A binder for this site on a PLAT domain-containing protein from Flavobacterium faces a mixed chemical problem. The target presents a beta strand whose backbone needs hydrogen-bond partners, and around it lie aromatic, aliphatic and charged side chains. Covering the nonpolar ones is generally favorable, but any polar group stripped of water along the way needs compensation.

Target sequence: MRKYLIILFVIVFTESFSQINKEKVVIIFDSSKDCFKDGIFAIDNQTFVYNKKKKKKEEKFELIKDDVCTIEDLNSMVAKKTKTKREKKPEFYYSEFFNISIYIRDKENFGQLYPVERVWLVEKLIKD

Starting binder, a 79-residue minibinder: NSSSSGGYREFILRVDFEDEDGGRFKILFLLRFPPNASDERIEEVVAETADESREFAEENDVRIIGMSVSTYEDFLESQ

This is the structural model for those sequences.
Amino acid sequence: MRKYLIILFVIVFTESFSQINKEKVVIIFDSSKDCFKDGIFAIDNQTFVYNKKKKKKEEKFELIKDDVCTIEDLNSMVAKKTKTKREKKPEFYYSEFFNISIYIRDKENFGQLYPVERVWLVEKLIKD
Amino acid sequence: NSSSSGGYREFILRVDFEDEDGGRFKILFLLRFPPNASDERIEEVVAETADESREFAEENDVRIIGMSVSTYEDFLESQ
Repeated sequence: MRKYLIILFVIVFTESFSQINKEKVVIIFDSSKDCFKDGIFAIDNQTFVYNKKKKKKEEKFELIKDDVCTIEDLNSMVAKKTKTKREKKPEFYYSEFFNISIYIRDKENFGQLYPVERVWLVEKLIKD
Repeated sequence: NSSSSGGYREFILRVDFEDEDGGRFKILFLLRFPPNASDERIEEVVAETADESREFAEENDVRIIGMSVSTYEDFLESQ
């Protein structure tokens, strides 16, 4: 009965939600405290999903320092951009205002830039 | 436990939300089933989780604008 219901729920028009002129921001991955596993980043108690479809090139040799932000910086920037909003949760607006990438240094002067999307992750272990 | 490690059947239910102000966020439900779970059981849990998402939306004055299910493996490849 419901097998194709699972398959048929894909009605989402993802391209209508992209904004080409979004501000580019980069979060530096800190291997001492951040986690990246199976396409999922955990940084400062926030979860981001790697978006492979947006990764166009290898890694950047030089990181543009003006693009580097912390989570606190992102929250502050959202607060300024939503001045007419009653917003209490700035992370709701990350995707509207920013193209977020996470930079992981690979070796010496090279690293990889992972385009990401902010998400909430809920894990359920089903017994029986 | 039917499996000691690595044997789970894993699915992602992705739910996309939008609040009144146009803010958008996503919840990923990572559903891990025993390797011998039936397709019917998996569909049941997915439907229950979708219902929880609808209740969450009503309680928090947000609306669901997208929902999709995939295996975890397919999700990783599509991202």

All structures and outcomes here are computed predictions, and none has been checked by experiment.

At the start, the binder's second strand pairs with the target's strand, with binder residues K26, L28, L30 and R32 hydrogen bonding to the backbone of target residues W120, V122, K124 and I126. The binder's two helices add contacts nearby. Each mutant carries several replacements, all in the binder, and is built on and compared with the best design so far.

## Mutant 1: R24K+Y72F

The bottom line on R24K+Y72F is improved predicted binding. In the binder's second strand, R24 only grazes the target's F92, whereas K24 forms a backbone hydrogen bond with it. In the second helix, F72 rests against the target's D38 and I40, which the tyrosine hardly reaches. Losing the hydroxyl may let the ring sit closer, though either replacement could account for the gain. Both are carried forward.

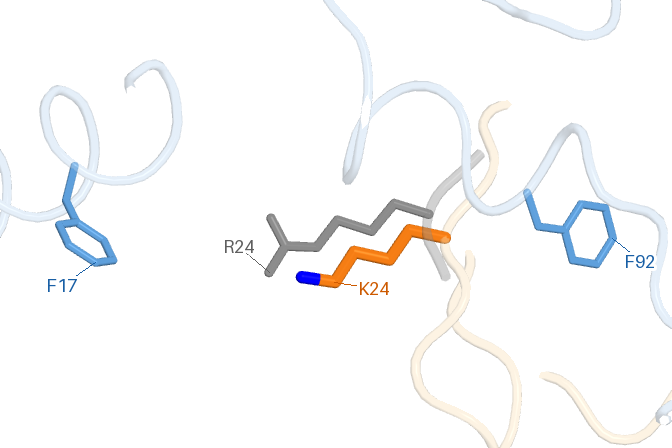
R24K near the target's F17 and F92, with the old side chain in gray, the new one in orange and target residues in blue. Only one of the repeated predictions is pictured each time, with dashes for its possible hydrogen bonds; some don't hold up in repeat predictions, and the text doesn't count them.

## Mutant 2: L30Q+R41H

Under L30Q+R41H, predicted affinity goes down. Q30 keeps leucine's backbone bonds to the target's V122 and K124 and its contact with E123. In the first helix, H41 leans on the target's I126, which arginine only brushes. The contacts show no clear cause, although a polar amide may suit the paired strand less well than leucine. Neither replacement is kept.

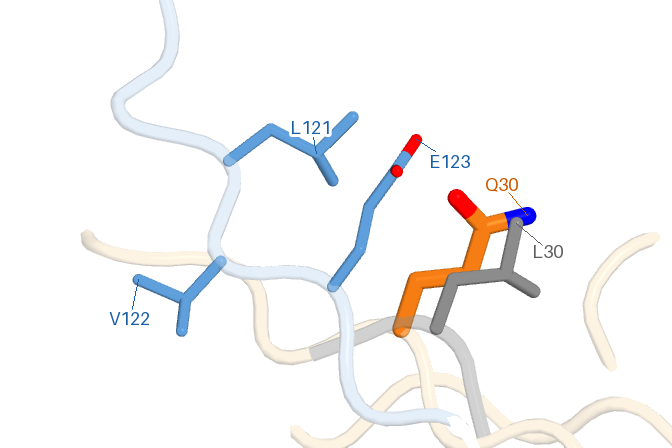
L30Q beside the target's L121, V122 and E123.

## Mutant 3: G23L+E77D

Against the best design so far, G23L+E77D is predicted to bind more strongly. Glycine has no side chain to offer at this end of the second strand, but L23 nestles among the target's K88, Y93, E96 and F97. Covering those rings and the hydrocarbon stems of the charged residues is a plausible source of the gain. The binder's D19 and D21 also acquire salt bridges to the target's K88, while D77 preserves glutamate's bridge to the target's K52. Both replacements are carried forward.

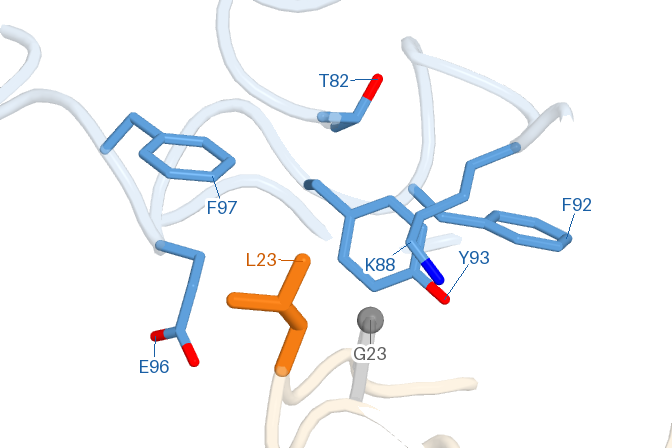
G23L among the target's T82, K88, F92, Y93, E96 and F97.

## Mutant 4: L23F+L28M+L30Y

For L23F+L28M+L30Y, the upshot is poorer predicted binding. F23 reaches the target's T82 but gives up E96, M28 reproduces leucine's contacts, and Y30 adds the target's L121. Nearby, the binder's K24 loses a hydrogen bond to the target's E96, and K26 leaves the target's V119. The bulkier side chains may disturb their neighbors' fit, and the set is dropped.

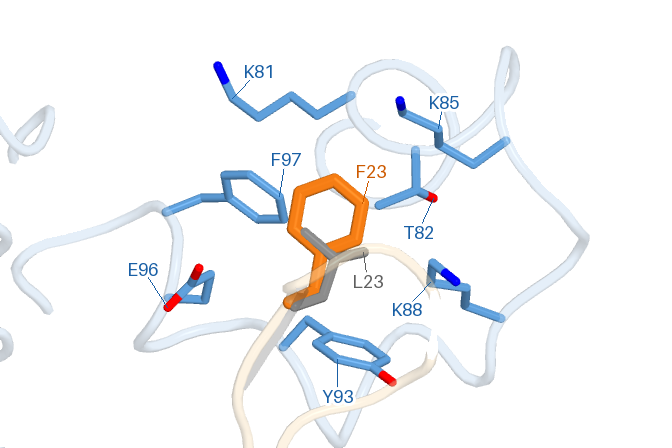
L23F near the target's T82, K88, Y93, E96 and F97, with the old binder laid onto the new pose.

## Mutant 5: R32K+F33L

Under R32K+F33L, predicted affinity holds steady. At the far end of the second strand, K32 retains arginine's salt bridge to the target's E123, its backbone pairing and its contact with L125. L33 covers the target's I126 as phenylalanine does. Similar chemistry appears to do the same job, and the best design so far stands.

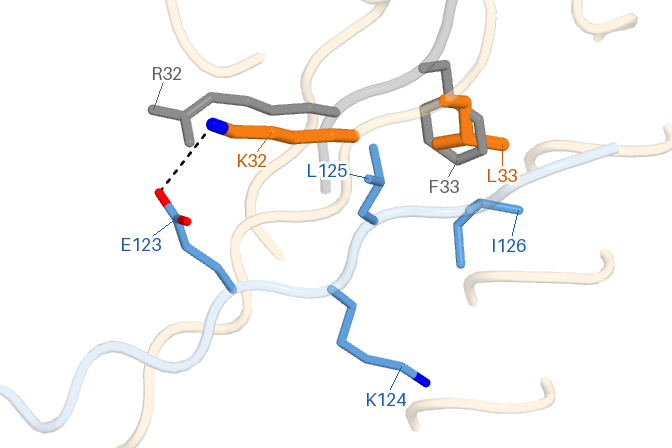
R32K and F33L along the target's E123, K124, L125 and I126.

## Mutant 6: L28Q+E52P

Compared with the best design so far, L28Q+E52P is far weaker in the prediction, and the binder shifts position. L28 lies against the target's V119 and pairs with W120 and V122. Q28 loses V119 and V122, and its amide finds the backbone of the target's R118. P52 removes a salt bridge to the target's K124 and puts a residue with no backbone NH into the first helix. Either change could be damaging, and both are discarded.

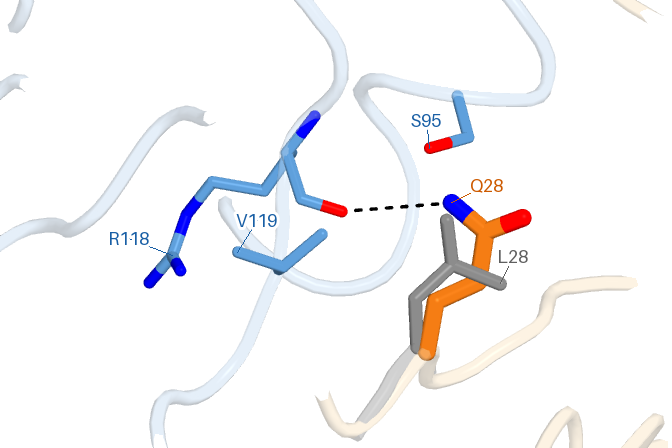
L28Q near the target's S95, R118 and V119, with the old binder laid onto the new pose.

## Mutant 7: D19F+F25I+R32Y

The bottom line on D19F+F25I+R32Y is essentially unaffected predicted binding. In the first strand, F19 trades a salt bridge to the target's K88 and a hydrogen bond to Y93 for packing against K88 and F92. I25 keeps the target's F92 and exchanges Y93 for W120. Y32 hydrogen bonds to the target's E123 in place of a salt bridge. Gains and losses may cancel, and nothing is adopted.

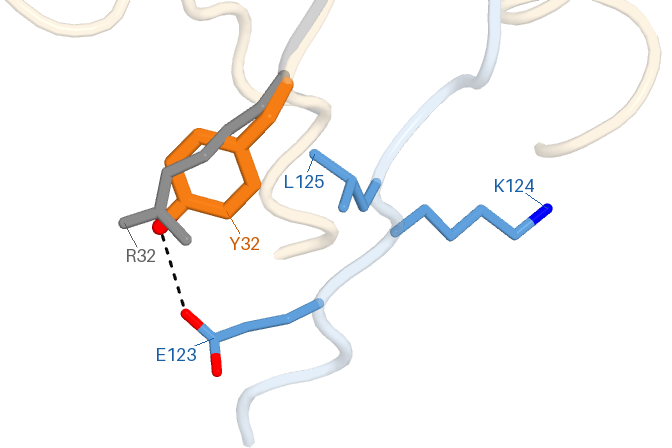
R32Y beside the target's E123, K124 and L125, with the old binder laid onto the new pose.

## Mutant 8: K26R+E40A+D61G

Under K26R+E40A+D61G, modelled affinity stays level. R26 keeps lysine's contacts with the target's V119 and W120 but loses the salt bridge to E117. G61, in a loop, gives up a bridge to the target's R86, and position 40 has no stable target contact either way. These ion pairs may be worth little because water competes for the charges. The mutant is set aside.

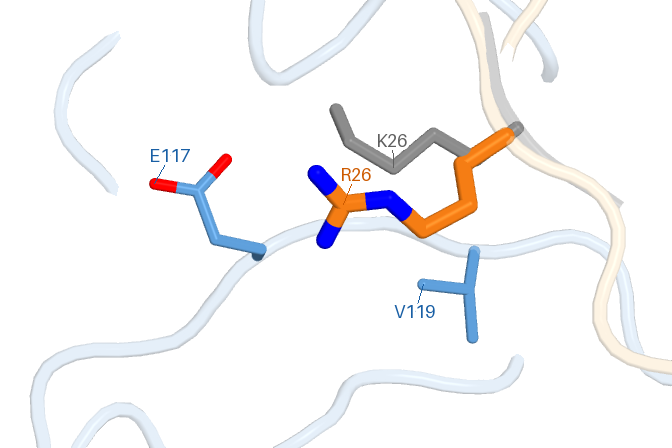
K26R near the target's E117 and V119.

## Mutant 9: K24R+K26R+D61G

K24R+K26R+D61G is predicted to be equivalent to the best design so far. The binder again loses its bridges to the target's E117 and R86, while R24 forms one with the target's E96, where lysine makes a hydrogen bond involving the backbone. Rearranging these charge pairs seems to matter little, and the design is left as it is.

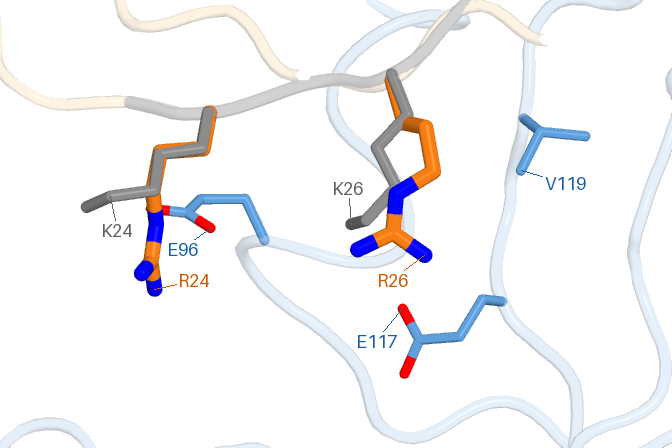
K26R and K24R with the target's E96, E117 and V119.

## Mutant 10: P34N+S78H

For P34N+S78H, the result is unchanged predicted binding. Just past the second strand, proline and asparagine alike only skim the target's I126, K127 and D128. In the second helix, H78 keeps serine's backbone hydrogen bond with the target's K53. Neither side chain appears to contribute much, and neither replacement is retained.

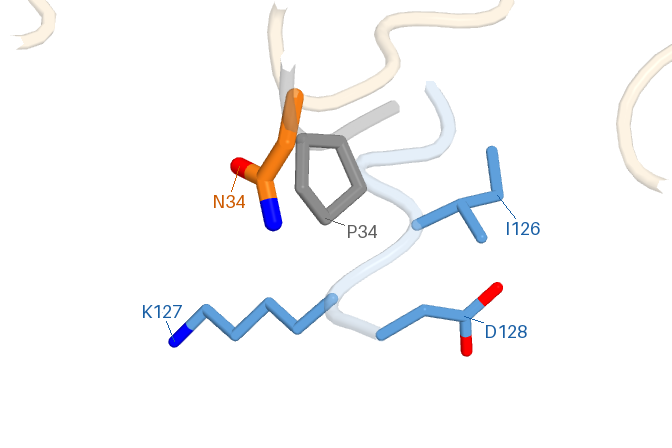
P34N near the target's I126, K127 and D128.

## Mutant 11: L30W+F75I

Under L30W+F75I, predicted affinity falls. W30 maintains the strand pairing and adds contact with the target's L121, as tyrosine does in mutant 4. In the second helix, I75 nearly loses the target's V49, which phenylalanine covers. The cost could come from that lost packing or from a large ring fitting poorly at position 30. Both replacements are dropped.

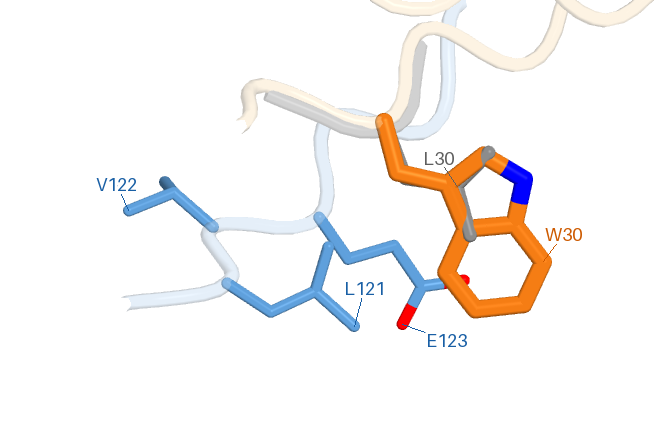
L30W beside the target's L121, V122 and E123.

## Mutant 12: R32N+D77N

Set against the best design so far, R32N+D77N has comparable predicted affinity. The neutral amides give up salt bridges to the target's E123 and K52, respectively, and the binder's R41 loses one to the target's D128. N32 still pairs with the target's K124 and I126 and touches L125, which suggests that the backbone matters more than the charge here. The mutant is not adopted.

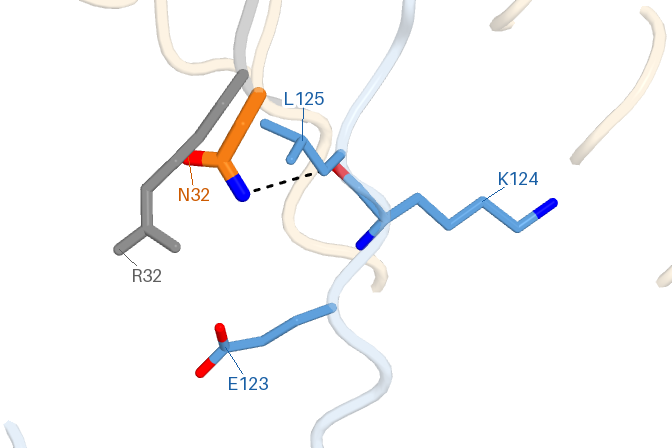
R32N beside the target's E123, K124 and L125.

## Mutant 13: L30D+Q79E

The bottom line on L30D+Q79E is poorer predicted binding. D30 keeps the backbone pairing but places a carboxylate next to the target's E123. At the binder's C terminus, E79 adds a backbone bond to the target's K53 but comes close to E117. Repulsion between like charges at either spot is a reasonable explanation, and the pair is rejected.

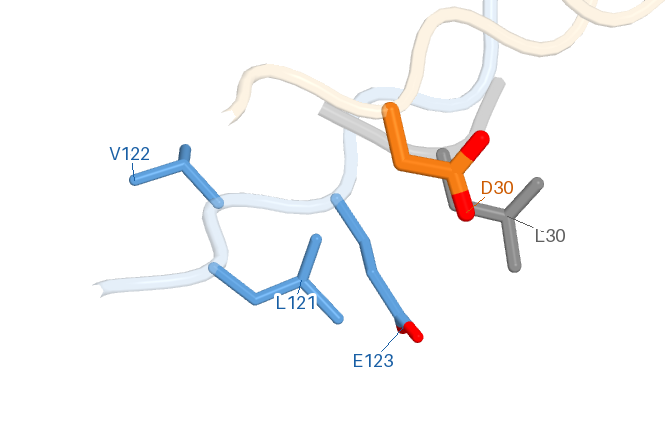
L30D beside the target's L121, V122 and E123.

## Mutant 14: Y8F+R41M

Under Y8F+R41M, computed affinity holds steady. In the binder's N-terminal loop, F8 retains only a trace of tyrosine's contact with the target's L125. M41 exchanges a salt bridge to the target's D128 for nonpolar contact with I126. These may be minor or offsetting changes, and neither is kept.

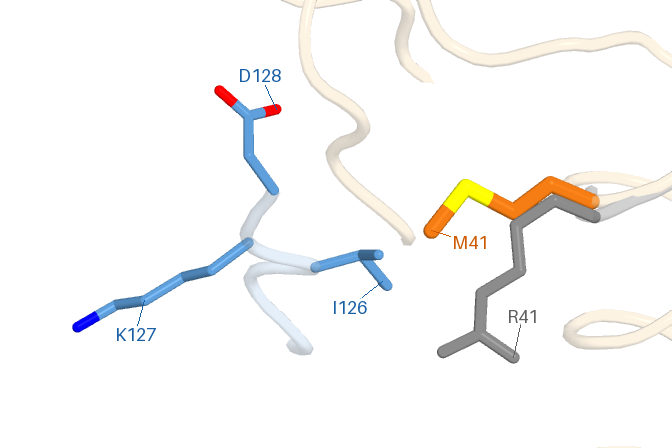
R41M near the target's I126, K127 and D128.

## Mutant 15: E20W+R32W

E20W+R32W matches the best design so far in predicted affinity. In a binder loop, W20 lies against the target's R86 and K88, where glutamate makes only glancing contact with R86. W32 preserves the strand pairing and hydrogen bonds to the target's E123 instead of forming a salt bridge. The added aromatic surface brings no evident benefit, so the design stays unchanged.

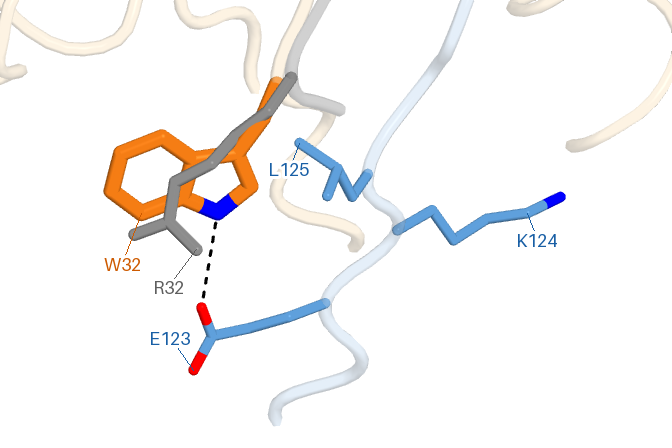
R32W beside the target's E123, K124 and L125.

## Mutant 16: K24R+T49Q

With K24R+T49Q, the net result is unaffected predicted binding. R24 adds a salt bridge to the target's E96, and Q49 reaches from the first helix to hydrogen bond with the target's K124, while the binder's R41 loses its bridge to the target's D128. The new polar contacts may do little more than replace bonds to water. Neither replacement goes forward.

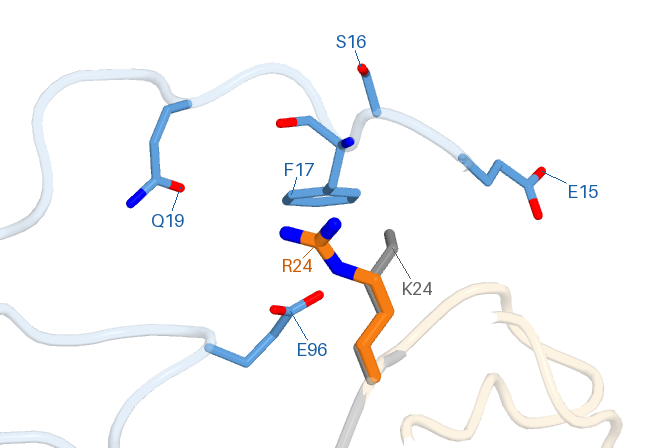
K24R near the target's F17, Q19 and E96, with the old binder laid onto the new pose.

## Mutant 17: R14S+K26R+M67L

Under R14S+K26R+M67L, predicted affinity goes up. Position 14, in the first strand, has no lasting target contact before or after, and L67, in the third, just brushes the target's V10. R26 again loses the target's E117, while the binder's Q79 gains a backbone bond to the target's K53. These contacts do not clearly explain the gain. Since mutants 8 and 9 also carry K26R without improving, an indirect effect of the other replacements is possible. All three are carried forward.

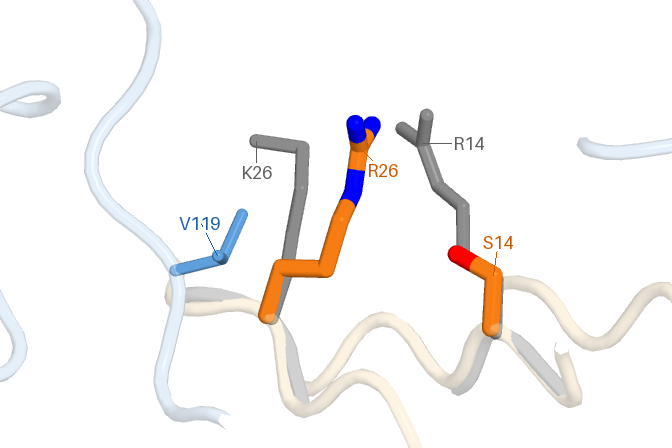
K26R and R14S with the target's V119, the old binder laid onto the new pose.

## Mutant 18: T49Y+V69F

Relative to the best design so far, T49Y+V69F is equivalent in the prediction. Y49 lies against the target's K124, which threonine hardly touches, but the binder's E52 loses its salt bridge to that lysine. In the third strand, F69 loses valine's faint contact with the target's L8. One way of engaging the target's K124 may substitute for another, and the mutant is set aside.

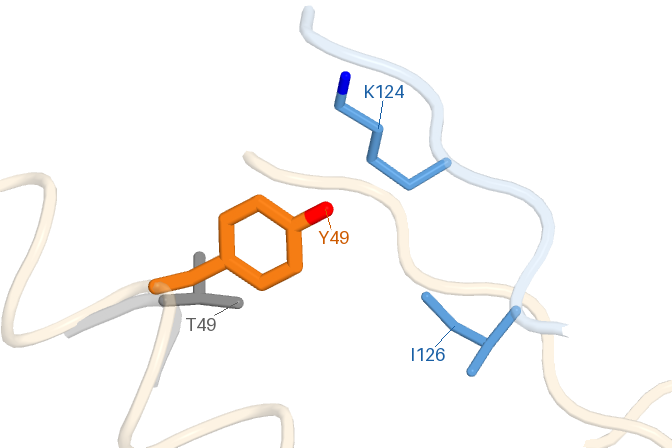
T49Y near the target's K124 and I126.

## Mutant 19: K24P+E43R

The bottom line on K24P+E43R is much poorer predicted binding. P24 presses against the target's E96, but the binder's L23 loses that residue, and R26 loses both the target's V119 and its backbone bond to W120. In the first helix, R43 gives up glutamate's slight contact with the target's I6. Proline's rigid ring and missing NH probably distort the pairing strand, though the charge reversal may contribute. Neither is kept.

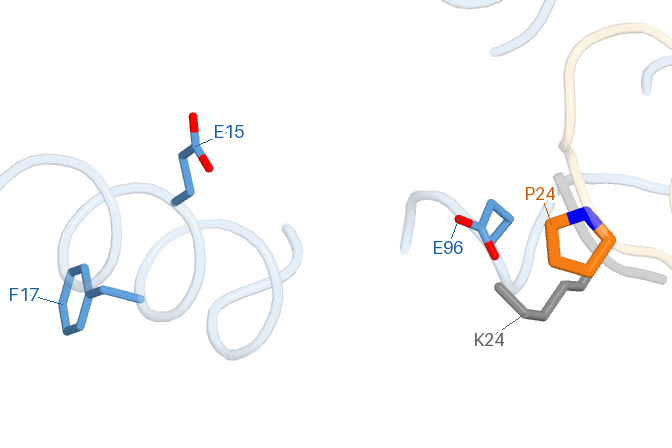
K24P near the target's E15, F17 and E96.

## The resulting design

The best design overall is mutant 17, which carries R14S+G23L+R24K+K26R+M67L+Y72F+E77D relative to the start. It is predicted to bind far better than the starting design, with a confidently modelled interface.

Final sequence: NSSSSGGYREFILSVDFEDEDGLKFRILFLLRFPPNASDERIEEVVAETADESREFAEENDVRIIGLSVSTFEDFLDSQ

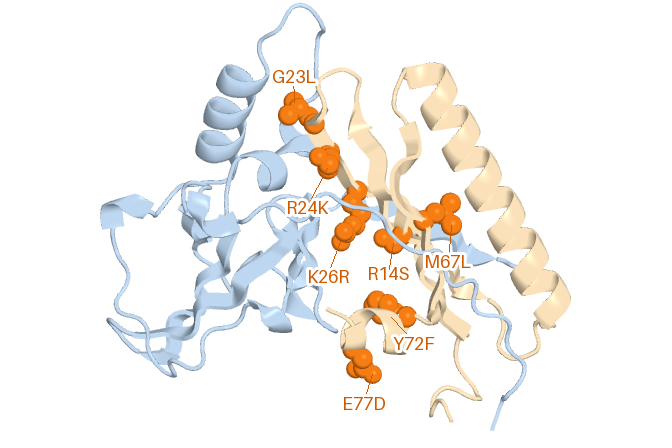
The final complex, with the target in pale blue, the binder in pale orange and side chains that differ from the start as orange spheres.

## What this target wants

The predictions favor an unbroken strand pairing, in which binder positions 26, 28, 30 and 32 bond to the backbone of the target's W120, V122, K124 and I126. Leucine is the preferred choice at 28 and 30. Every mutant that changes either has weaker predicted binding, although none changes it alone. Position 32 is permissive, accepting lysine, tyrosine, asparagine and tryptophan with its backbone bonds intact.

Around that strand, the predictions favor fitted nonpolar contacts: leucine at 23 against the target's Y93 and F97, and phenylalanine at 72 and 75 against the target's I40 and V49. Acidic residues at 19, 21 and 52 complement the target's K88 and K124, but many salt bridges can be exchanged or lost with little predicted effect.

The changes to avoid, judging from the combinations tried, are proline at strand position 24 or helix position 52, polar side chains at 28 and 30, and added negative charge beside the target's E123 or E117. Large aromatic rings at 23 or 30 also appear only in mutants predicted to bind less well, even though they reach new target residues.